# Reading a nanobody interface, mutation by mutation

The target is an HTH araC/xylS-type domain-containing protein from Streptomyces minutiscleroticus.

Target sequence: MHELHADLSRPWTVDELPRKAGMSRSAFAALFKERTGETPLGYLTAWRMYRAKVLLRDTPLSVQEIAVRVGYDTGTALSRAFSKKEGVSPGAWRNLTHETTRRSSA

Starting nanobody, numbered sequentially along the chain: QVQLVESGGGLVQAGGSLRLSCAASGYTYRIFAMGWFRQAPGKEREGVAAMVTFDGFELYADSVKGRFTISRDKGKNTVYLQMDSLKPEDTATYYCAAELAGPGDSLDEHWGQGTQVTVSS

The predicted pose of the binder on its target:
């Protein structure tokens, strides 16, 4: 019964060793931007939206259920991020996807 | 608290190979990315290779593409750098780094102590 709690809320410090003059504080940011054109957080957000779209397309899960699965606290938080990224709400996106898959009925 | 321990550095002749490893320990969960950076004396640190842990996406500097391969043992939070066709220009201190996804949208970088790689001509 003693598996370590995953304390995801625990604050992390930026005072890490070794720290030397001239070292970049954001070394991953430079590499990500150079190779992908995105920040690390931007990459993470894009991955979460991709997962959300798969779940919206392939499952009947509610927006709130999807939010938790992809790493948001609430459906409102997912909807805000999704609408900012995709231009439409998750529910609207789901409906458009289902209209596209009806093409076989023609 | 978080510790990254590099191993596998050493002296090798040009054309040779080395494999670096980096073991993460302490309180590390939700590691977003792990990677390798290097710094030669008198030069700025540069990124070499990185892997995003949740999808396996690999990033490489142009100078090492086709020669270096990053890989991961997710059961042990260990990342590896296979370095083939080594050149004297690859001589540097190689650092392992990890990017952790913390609460509040923070990403925190942690660094190892470094391991020396020397490639003789």
């Amino acid at each position: 019964m003693h598996e370590l709690h995953a304390d995801l809320s625990r604050p992390w410090t930026v005072d890490e060793l070794p720290r030397k003059a001239g070292m970049s504080r954001s070394a991953f940011a430079a590499l990500f931007k150079e190779r992908t054109g995105e920040t690390p957080l931007g990459y993470l957000t894009a991955w979460r939206m991709y997962r959300a779209k798969v779940l919206l397309r392939d499952t009947p899960l509610s927006v709130q259920e999807i939010a938790v699965r992809v790493g948001y606290d609430t459906g409102t938080a997912l909807s805000r991020a999704f609408s900012k990224k995709e231009g439409v709400s998750p529910g609207a996106w789901r409906n458009l996807t289902h209209e596209t898959t009806r093409r076989s009925s023609a | 608290q978080v510790q990254l321990v590099e191993s596998g550095g050493g002296l090798v002749q040009a054309g040779g190979s080395l494999r670096l490893s980096c073991a993460a320990s302490g309180y590390t969960y939700r590691i977003f990315a792990m990677g390798w950076f290097r710094q030669a004396p008198g030069k700025e640190r540069e990124g070499v290779a990185a892997m995003v842990t949740f999808d396996g996406f690999e990033l490489y500097a142009d100078s090492v593409k086709g020669r270096f391969t990053i890989s991961r043992d997710k059961g042990k939070n260990t990342v590896y750098l296979q370095m083939d066709s080594l050149k004297p220009e690859d001589t540097a201190t190689y650092y392992c780094a990890a990017e952790l996804a913390g609460p509040g949208d923070s990403l925190d970088e942690h660094w190892g102590q470094g391991t020396q790689v020397t490639v003789s001509s």

Every structure and outcome here is computed, and no statement about binding has been tested by experiment.

## Trial 1: Asp55Asn

With the starting nanobody as the template, what does Asp55Asn in CDR2 do? Predicted affinity stays about the same. Asp55 hydrogen-bonds to the target's Tyr43 and packs against its Trp47. Asparagine keeps the hydrogen bond, although the pose shifts and both the Trp47 contact and binder Ala33's contact with target Phe28 disappear. The negative charge seems dispensable, but removing it gains nothing, so the template stands.

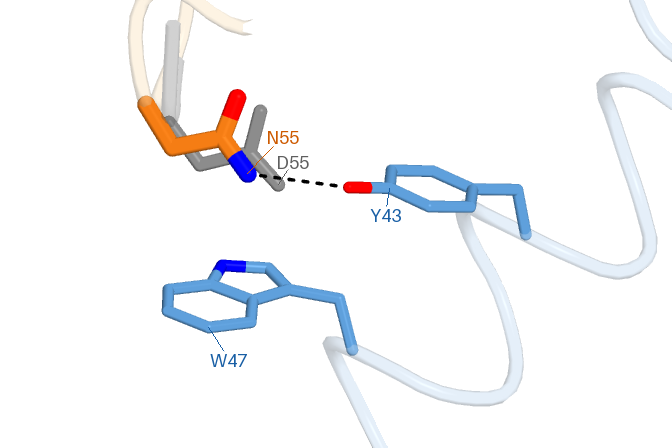
Asp55Asn beside target Tyr43 and Trp47, with the old side chain gray, the new one orange and target residues blue. The close-ups each come from a single predicted structure, whose polar contacts are dashed; the text follows the consensus of the predictions, so the two can differ.

## Trial 2: Tyr29Gly

Can CDR1 spare a whole aromatic ring, as in Tyr29Gly? It can: predicted affinity hardly moves, and the template is kept. The pose adjusts, but neither tyrosine nor glycine touches the target consistently, so the ring probably contributes little to the interface.

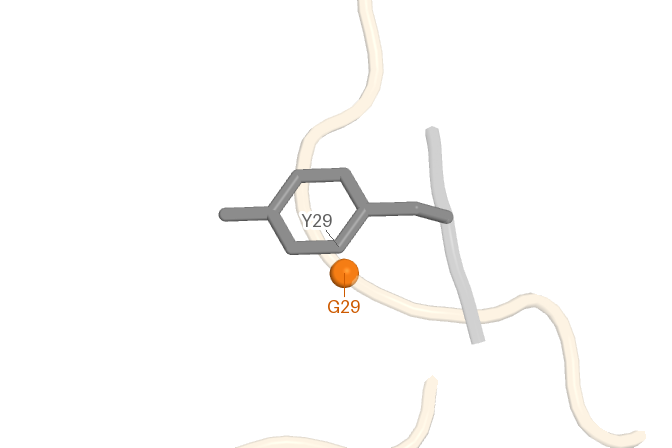
Tyr29Gly, with the old binder laid onto the new pose and no target residue close enough to draw.

## Trial 3: Phe32Leu/Asp105Glu/Leu107Ile

How do three conservative mutations, Phe32Leu/Asp105Glu/Leu107Ile, fare together? Predicted affinity decreases, and they are discarded. In the template, the binder's Phe32 in CDR1 nestles against the target's Phe32, Pro40, Tyr43 and Leu44. From CDR3, Asp105 grazes target Leu41, while Leu107 rests on Pro40 and Leu41. The variant has no reliable pose. Losing a well-surrounded ring is a plausible cause, but this trial cannot separate the mutations.

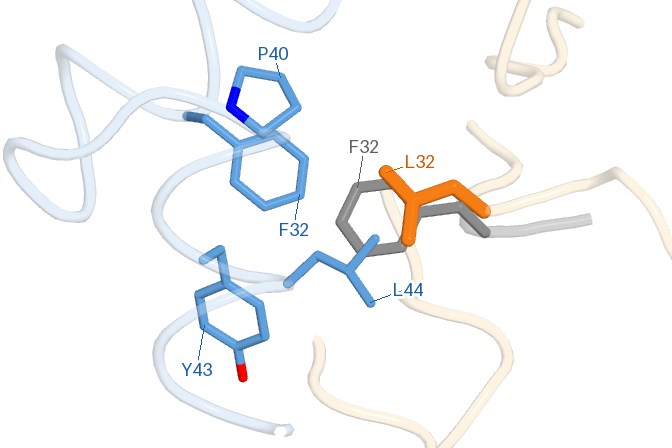
Phe32Leu near target Phe32, Pro40, Tyr43 and Leu44, with the variant laid onto the earlier pose.

## Trial 4: Leu107Ile

What about Leu107Ile alone? Predicted affinity is essentially unchanged, and the template keeps leucine. Isoleucine still covers the target's Pro40 and Leu41 and also reaches Leu44, while binder Glu109 loses a hydrogen bond to the backbone of target Phe28 as the pose moves. Either aliphatic shape suits this patch, so the previous decrease probably involves Phe32Leu, Asp105Glu or the combination.

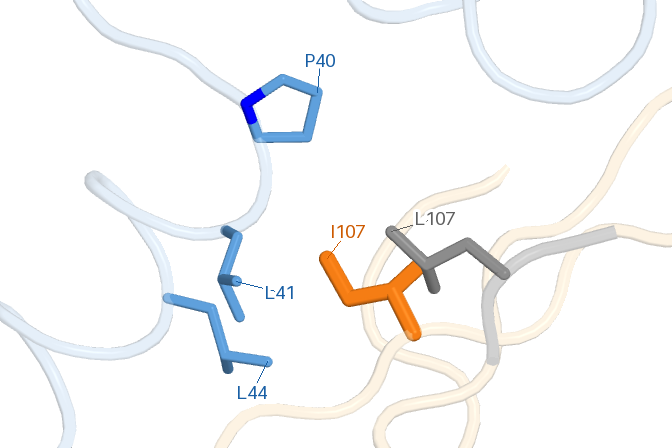
Leu107Ile with target Pro40, Leu41 and Leu44.

## Trial 5: Tyr29Leu/Gly35Ile/Leu107Lys

Where does Tyr29Leu/Gly35Ile/Leu107Lys take the design? Predicted affinity falls, so none of these is retained. No dependable pose emerges, leaving only the template to reason from. There, Tyr29 has no lasting contact, Gly35 in CDR1 just brushes target Phe28, and Leu107 lies on target Pro40 and Leu41. Isoleucine might crowd the space near Phe28, and lysine might bring a charge onto a nonpolar patch; either could be responsible.

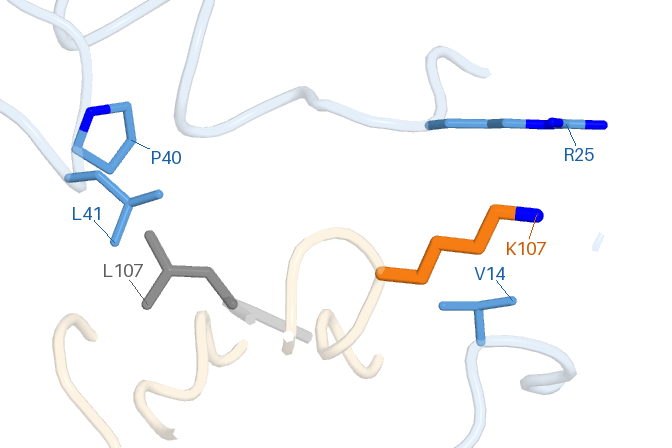
Leu107Lys among target Val14, Arg25, Pro40 and Leu41, with the variant laid onto the earlier pose.

## Trial 6: Phe54Asp

What follows from Phe54Asp in CDR2? Predicted affinity decreases sharply, and phenylalanine stays. Its ring packs against the target's Leu44 and Trp47, whereas the aspartate variant cannot be placed with confidence. A small carboxylate covers little of such a hydrophobic surface and is costly to pull out of water, which likely explains the loss.

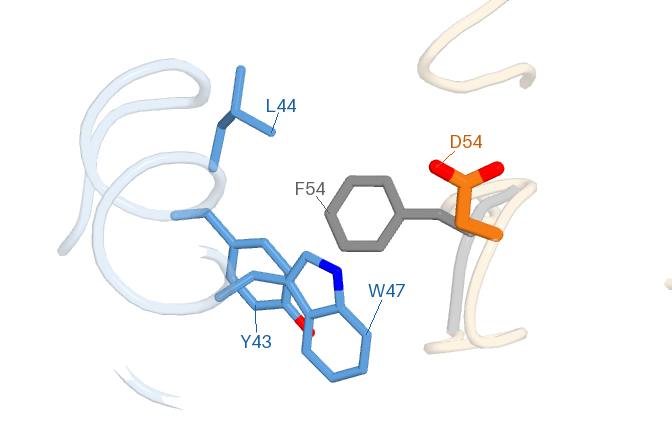
Phe54Asp near target Tyr43, Leu44 and Trp47, with the variant laid onto the earlier pose.

## Trial 7: Asp55Val

Does Asp55Val behave as Asp55Asn did? No, predicted affinity decreases, and the template is unchanged. The pose becomes uncertain, but valine's side chain plainly cannot form aspartate's hydrogen bond to target Tyr43. Since asparagine kept that bond and was tolerated, this position appears to need a polar group, charged or neutral.

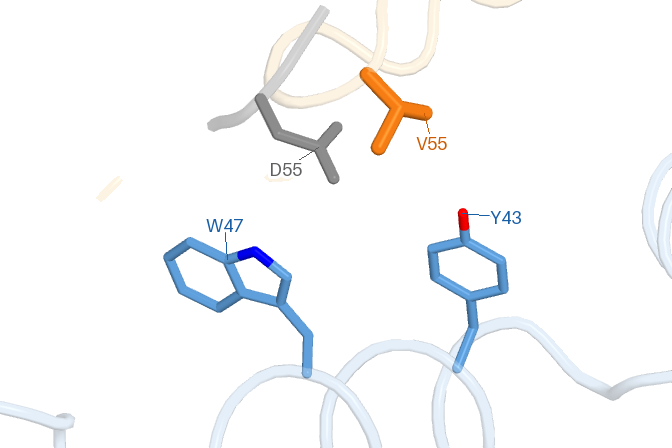
Asp55Val beside target Tyr43 and Trp47.

## Trial 8: Leu107Arg

What happens with Leu107Arg in CDR3? The result is lower predicted affinity, and the mutation is dropped. Leucine's packing on target Pro40 and Leu41 gives way to a complex with no trustworthy arrangement. Isoleucine was accepted here, while arginine and the lysine-containing variant both lose ground, suggesting that this patch prefers a nonpolar partner to a long, positive one.

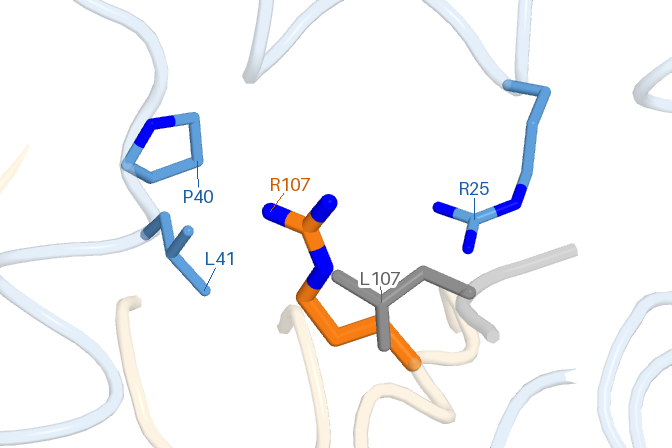
Leu107Arg with target Arg25, Pro40 and Leu41.

## Trial 9: Tyr29Phe/Phe32Trp/Phe57Tyr

Does exchanging aromatics through Tyr29Phe/Phe32Trp/Phe57Tyr make a difference? Predicted affinity holds roughly level, so the template remains. Position 29 still has no steady partner. Trp32 keeps the target's Phe32, Pro40 and Leu44 but loses Tyr43, and Tyr57 in CDR2 meets target Thr36 and Tyr43 just as phenylalanine did. The shifted pose also brings framework Asp62 near the like charge of target Glu34. As a set, these rings seem to do much the same job as the originals.

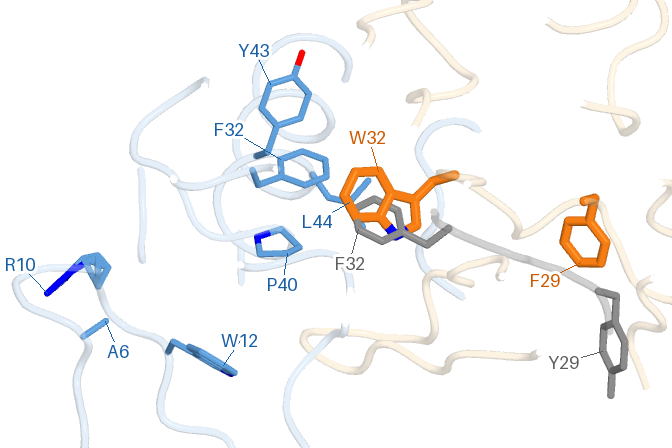
Phe32Trp and Tyr29Phe, with target residues including Trp12, Phe32, Pro40, Tyr43 and Leu44.

## Trial 10: Arg30Ile

How much does Arg30Ile in CDR1 matter? Very little for predicted affinity, and it is not adopted. Neither side chain engages the target steadily. In the adjusted pose, the backbone of binder Gly104 gains a hydrogen bond to target Arg48, a reminder that an extra contact need not improve the whole interface.

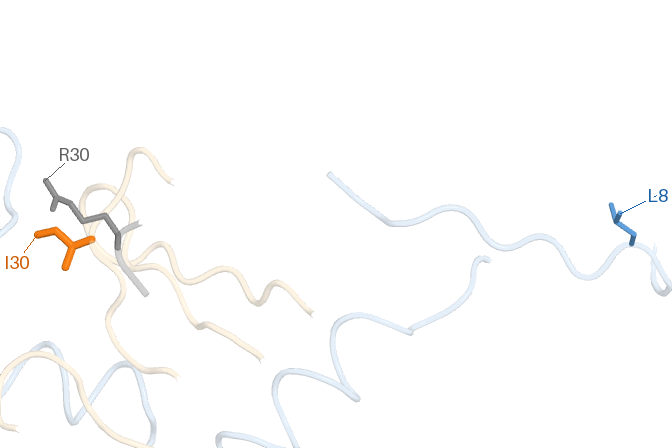
Arg30Ile with target Leu8.

## Trial 11: Leu100Val

Is anything gained or lost with Leu100Val in CDR3? Predicted affinity is much as before, and the template carries on. The pose moves, but neither residue has a consistent target contact. Even within CDR3, a side chain can apparently be trimmed freely when it has no partner.

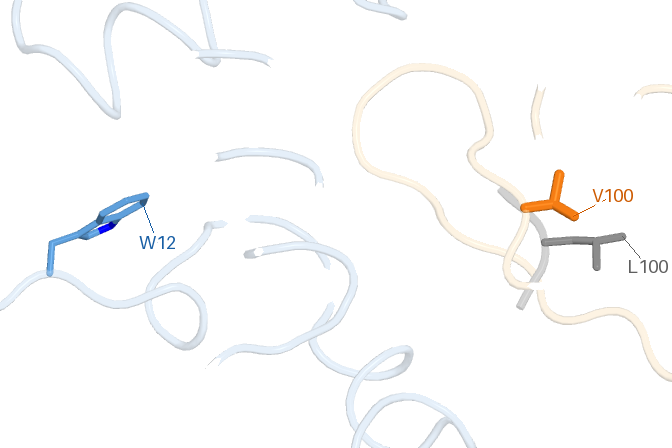
Leu100Val with target Trp12.

## Trial 12: Ala50Lys/Phe57Lys/Pro103Gly

How does the interface respond to Ala50Lys/Phe57Lys/Pro103Gly? Predicted affinity drops steeply, and the set is rejected. In the template's CDR2, Ala50 sits against target Phe28 and Phe57 against target Thr36 and Tyr43; Pro103 in CDR3 has no regular contact. The variant finds no convincing pose. Lysines may be hard to bury against these aromatic residues, and glycine may loosen the loop, but their separate effects are unknown.

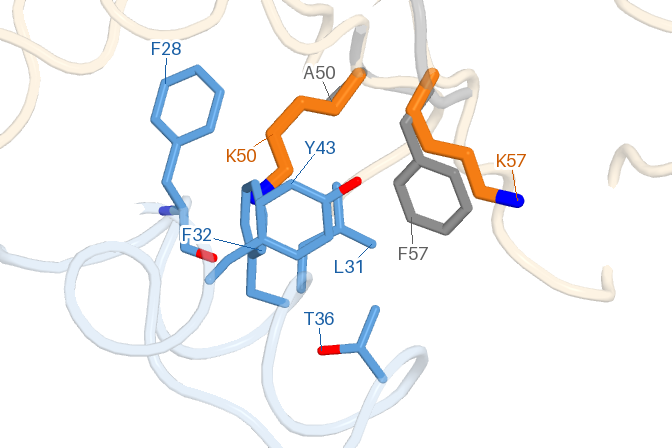
Phe57Lys and Ala50Lys near target Phe28, Leu31, Phe32, Thr36 and Tyr43, with the variant laid onto the earlier pose.

## Trial 13: Pro103Arg

And what of Pro103Arg on its own? Predicted affinity increases greatly, and this variant becomes the template. Where proline had no steady partner, arginine packs against Asp73 in a target loop and forms a salt bridge with it.

The pose shifts too. Binder Glu99 gains a hydrogen bond to target Ser26, and Ala101 meets target Leu44. Meanwhile, binder Phe54 leaves Leu44, Glu109 loses its bond to the backbone of target Phe28, and Asp62 approaches the like-charged target Glu34. The new charge pair is the likeliest source of the gain, though removing proline may also let CDR3 settle differently.

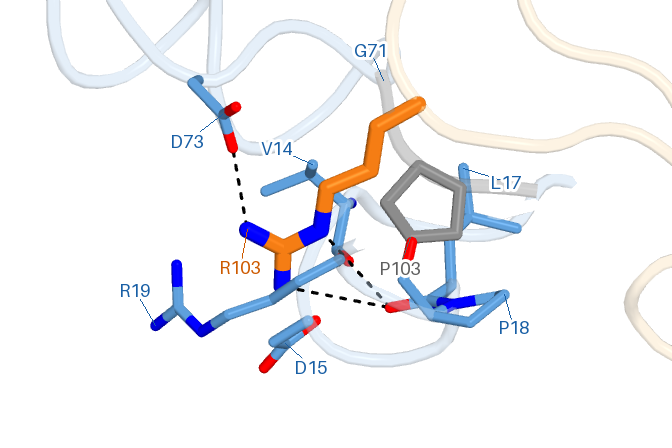
Pro103Arg with target residues including Asp15, Arg19, Gly71 and Asp73, the old binder laid onto the new pose.

## Trial 14: Gly104Leu

What does the neighboring mutation Gly104Leu do to this new template? It brings a large decrease in predicted affinity, so glycine stays. The backbone of Gly104 hydrogen-bonds to target Arg48 and to the backbone of target Gly71. Leucine loses these bonds and only skims target Ala77. In the altered pose, target Arg35 trades its contact with binder Phe57 for a hydrogen bond to Tyr60's backbone and a salt bridge with Asp62, evidently without making up the loss. Glycine probably permits a close approach or backbone turn that leucine cannot.

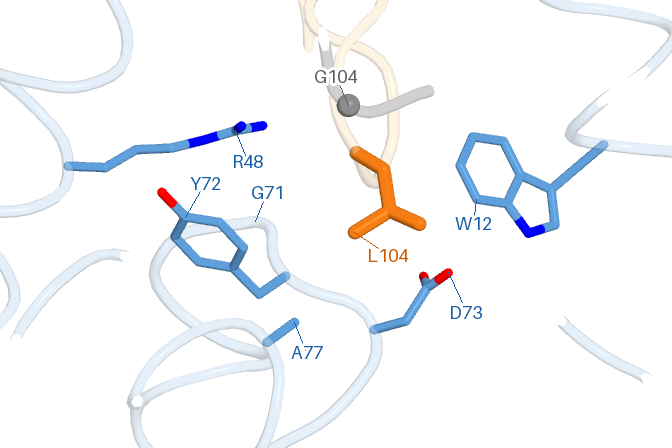
Gly104Leu with target Trp12, Arg48, Gly71, Tyr72, Asp73 and Ala77.

## Trial 15: Phe57Leu/Glu99Leu/Ser106Arg

What is the combined effect of Phe57Leu/Glu99Leu/Ser106Arg? Predicted affinity increases, and all three enter the template. Position 57 moves from the target's Arg35 and Thr36 to its Tyr43. In CDR3, Leu99 gives up glutamate's hydrogen bond to target Ser26, keeps Phe28 and adds Pro40, while position 106 makes no steady contact before or after. The pose shifts, and binder Asp62 forms a salt bridge with Arg35. Replacing a carboxylate with leucine beside Phe28 makes chemical sense, but no single mutation can be given the credit.

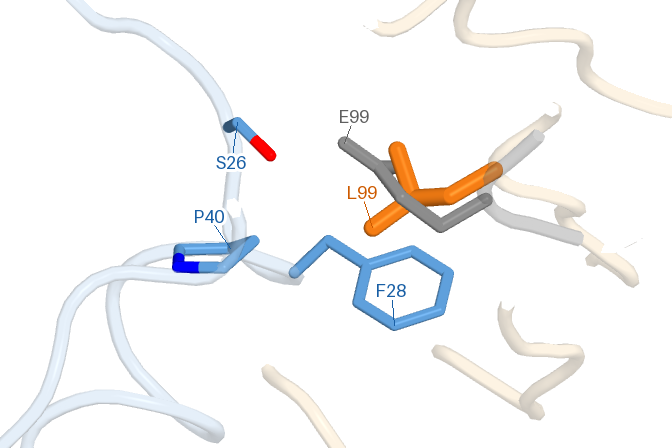
Glu99Leu with target Ser26, Phe28 and Pro40.

## Trial 16: Ala98Pro

How does Ala98Pro, at the base of CDR3, turn out? Predicted affinity decreases markedly, and the mutation is set aside. Alanine makes only glancing contact with target Phe28, and proline has no steady contact. The wider changes are more telling: binder Ala97 loses Phe28, Val52 loses the target's Phe32 and Tyr43, and framework Arg45 meets target Met23. Proline restricts the backbone and lacks an amide hydrogen, so it may distort the support for these packing residues.

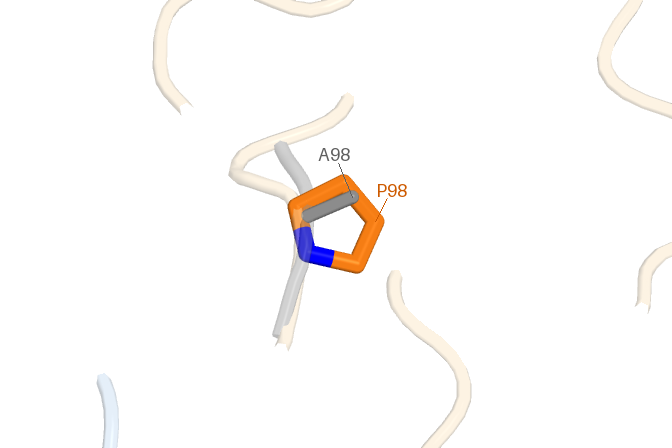
Ala98Pro, with the old binder laid onto the new pose and no target residue close enough to draw.

## Trial 17: Tyr29Gly/Arg30Glu/Gly102Leu

What comes of Tyr29Gly/Arg30Glu/Gly102Leu? Predicted affinity shows no real change, and the template is retained. Positions 29 and 30 again lack steady contacts, and Leu102 in CDR3 preserves glycine's backbone hydrogen bond to target Arg48. As the pose shifts, binder Asp105 leaves target Leu41, hydrogen-bonds to Thr45 and Tyr72, and packs on the latter. Unlike position 104, position 102 appears to have room for a side chain, at least in this combination.

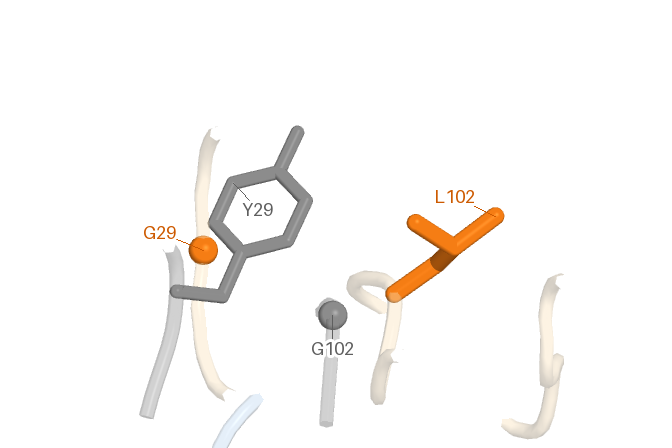
Gly102Leu and Tyr29Gly, with no target residue close enough to draw.

## What this target wants from a binder

The best design is the template from trial 15, carrying Phe57Leu/Glu99Leu/Pro103Arg/Ser106Arg. Its predicted affinity is far above that of the start, though the modelled interface is only moderately confident.

Final sequence: QVQLVESGGGLVQAGGSLRLSCAASGYTYRIFAMGWFRQAPGKEREGVAAMVTFDGLELYADSVKGRFTISRDKGKNTVYLQMDSLKPEDTATYYCAALLAGRGDRLDEHWGQGTQVTVSS

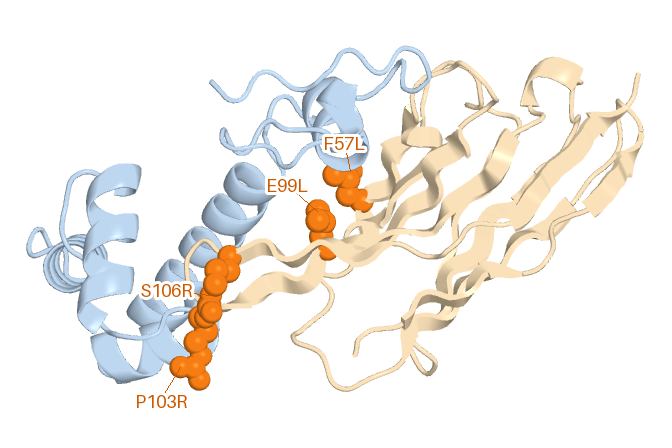
The whole final complex, with the target pale blue, the binder pale orange and side chains that differ from the start as orange spheres.

The predictions favor nonpolar cover for the target's helices. The binder's Ala33, Phe37, Ala50, Ala97 and Leu99 surround target Phe28. An aromatic residue at binder position 32 meets target Phe32, Pro40 and Leu44, and Phe54 covers Trp47. Binder Val52, Leu57 and Leu59 extend the packing over target Tyr43, Phe32 and Leu31, while leucine or isoleucine at 107 suits Pro40 and Leu41.

Around this core, they favor well-placed polar groups: aspartate or asparagine at 55 for target Tyr43, glycine at 104 for backbone bonds to Arg48 and Gly71, and above all arginine at 103 for Asp73. Binder Asp62 also pairs with target Arg35, though it is never tested directly.

Binder positions 29, 30 and 100 seem tolerant but offer no gain in these trials. The predictions argue against aspartate at 54, valine at 55, proline at 98, bulk at 104 and positive charge at 107, and, less certainly, against lysines at 50 and 57.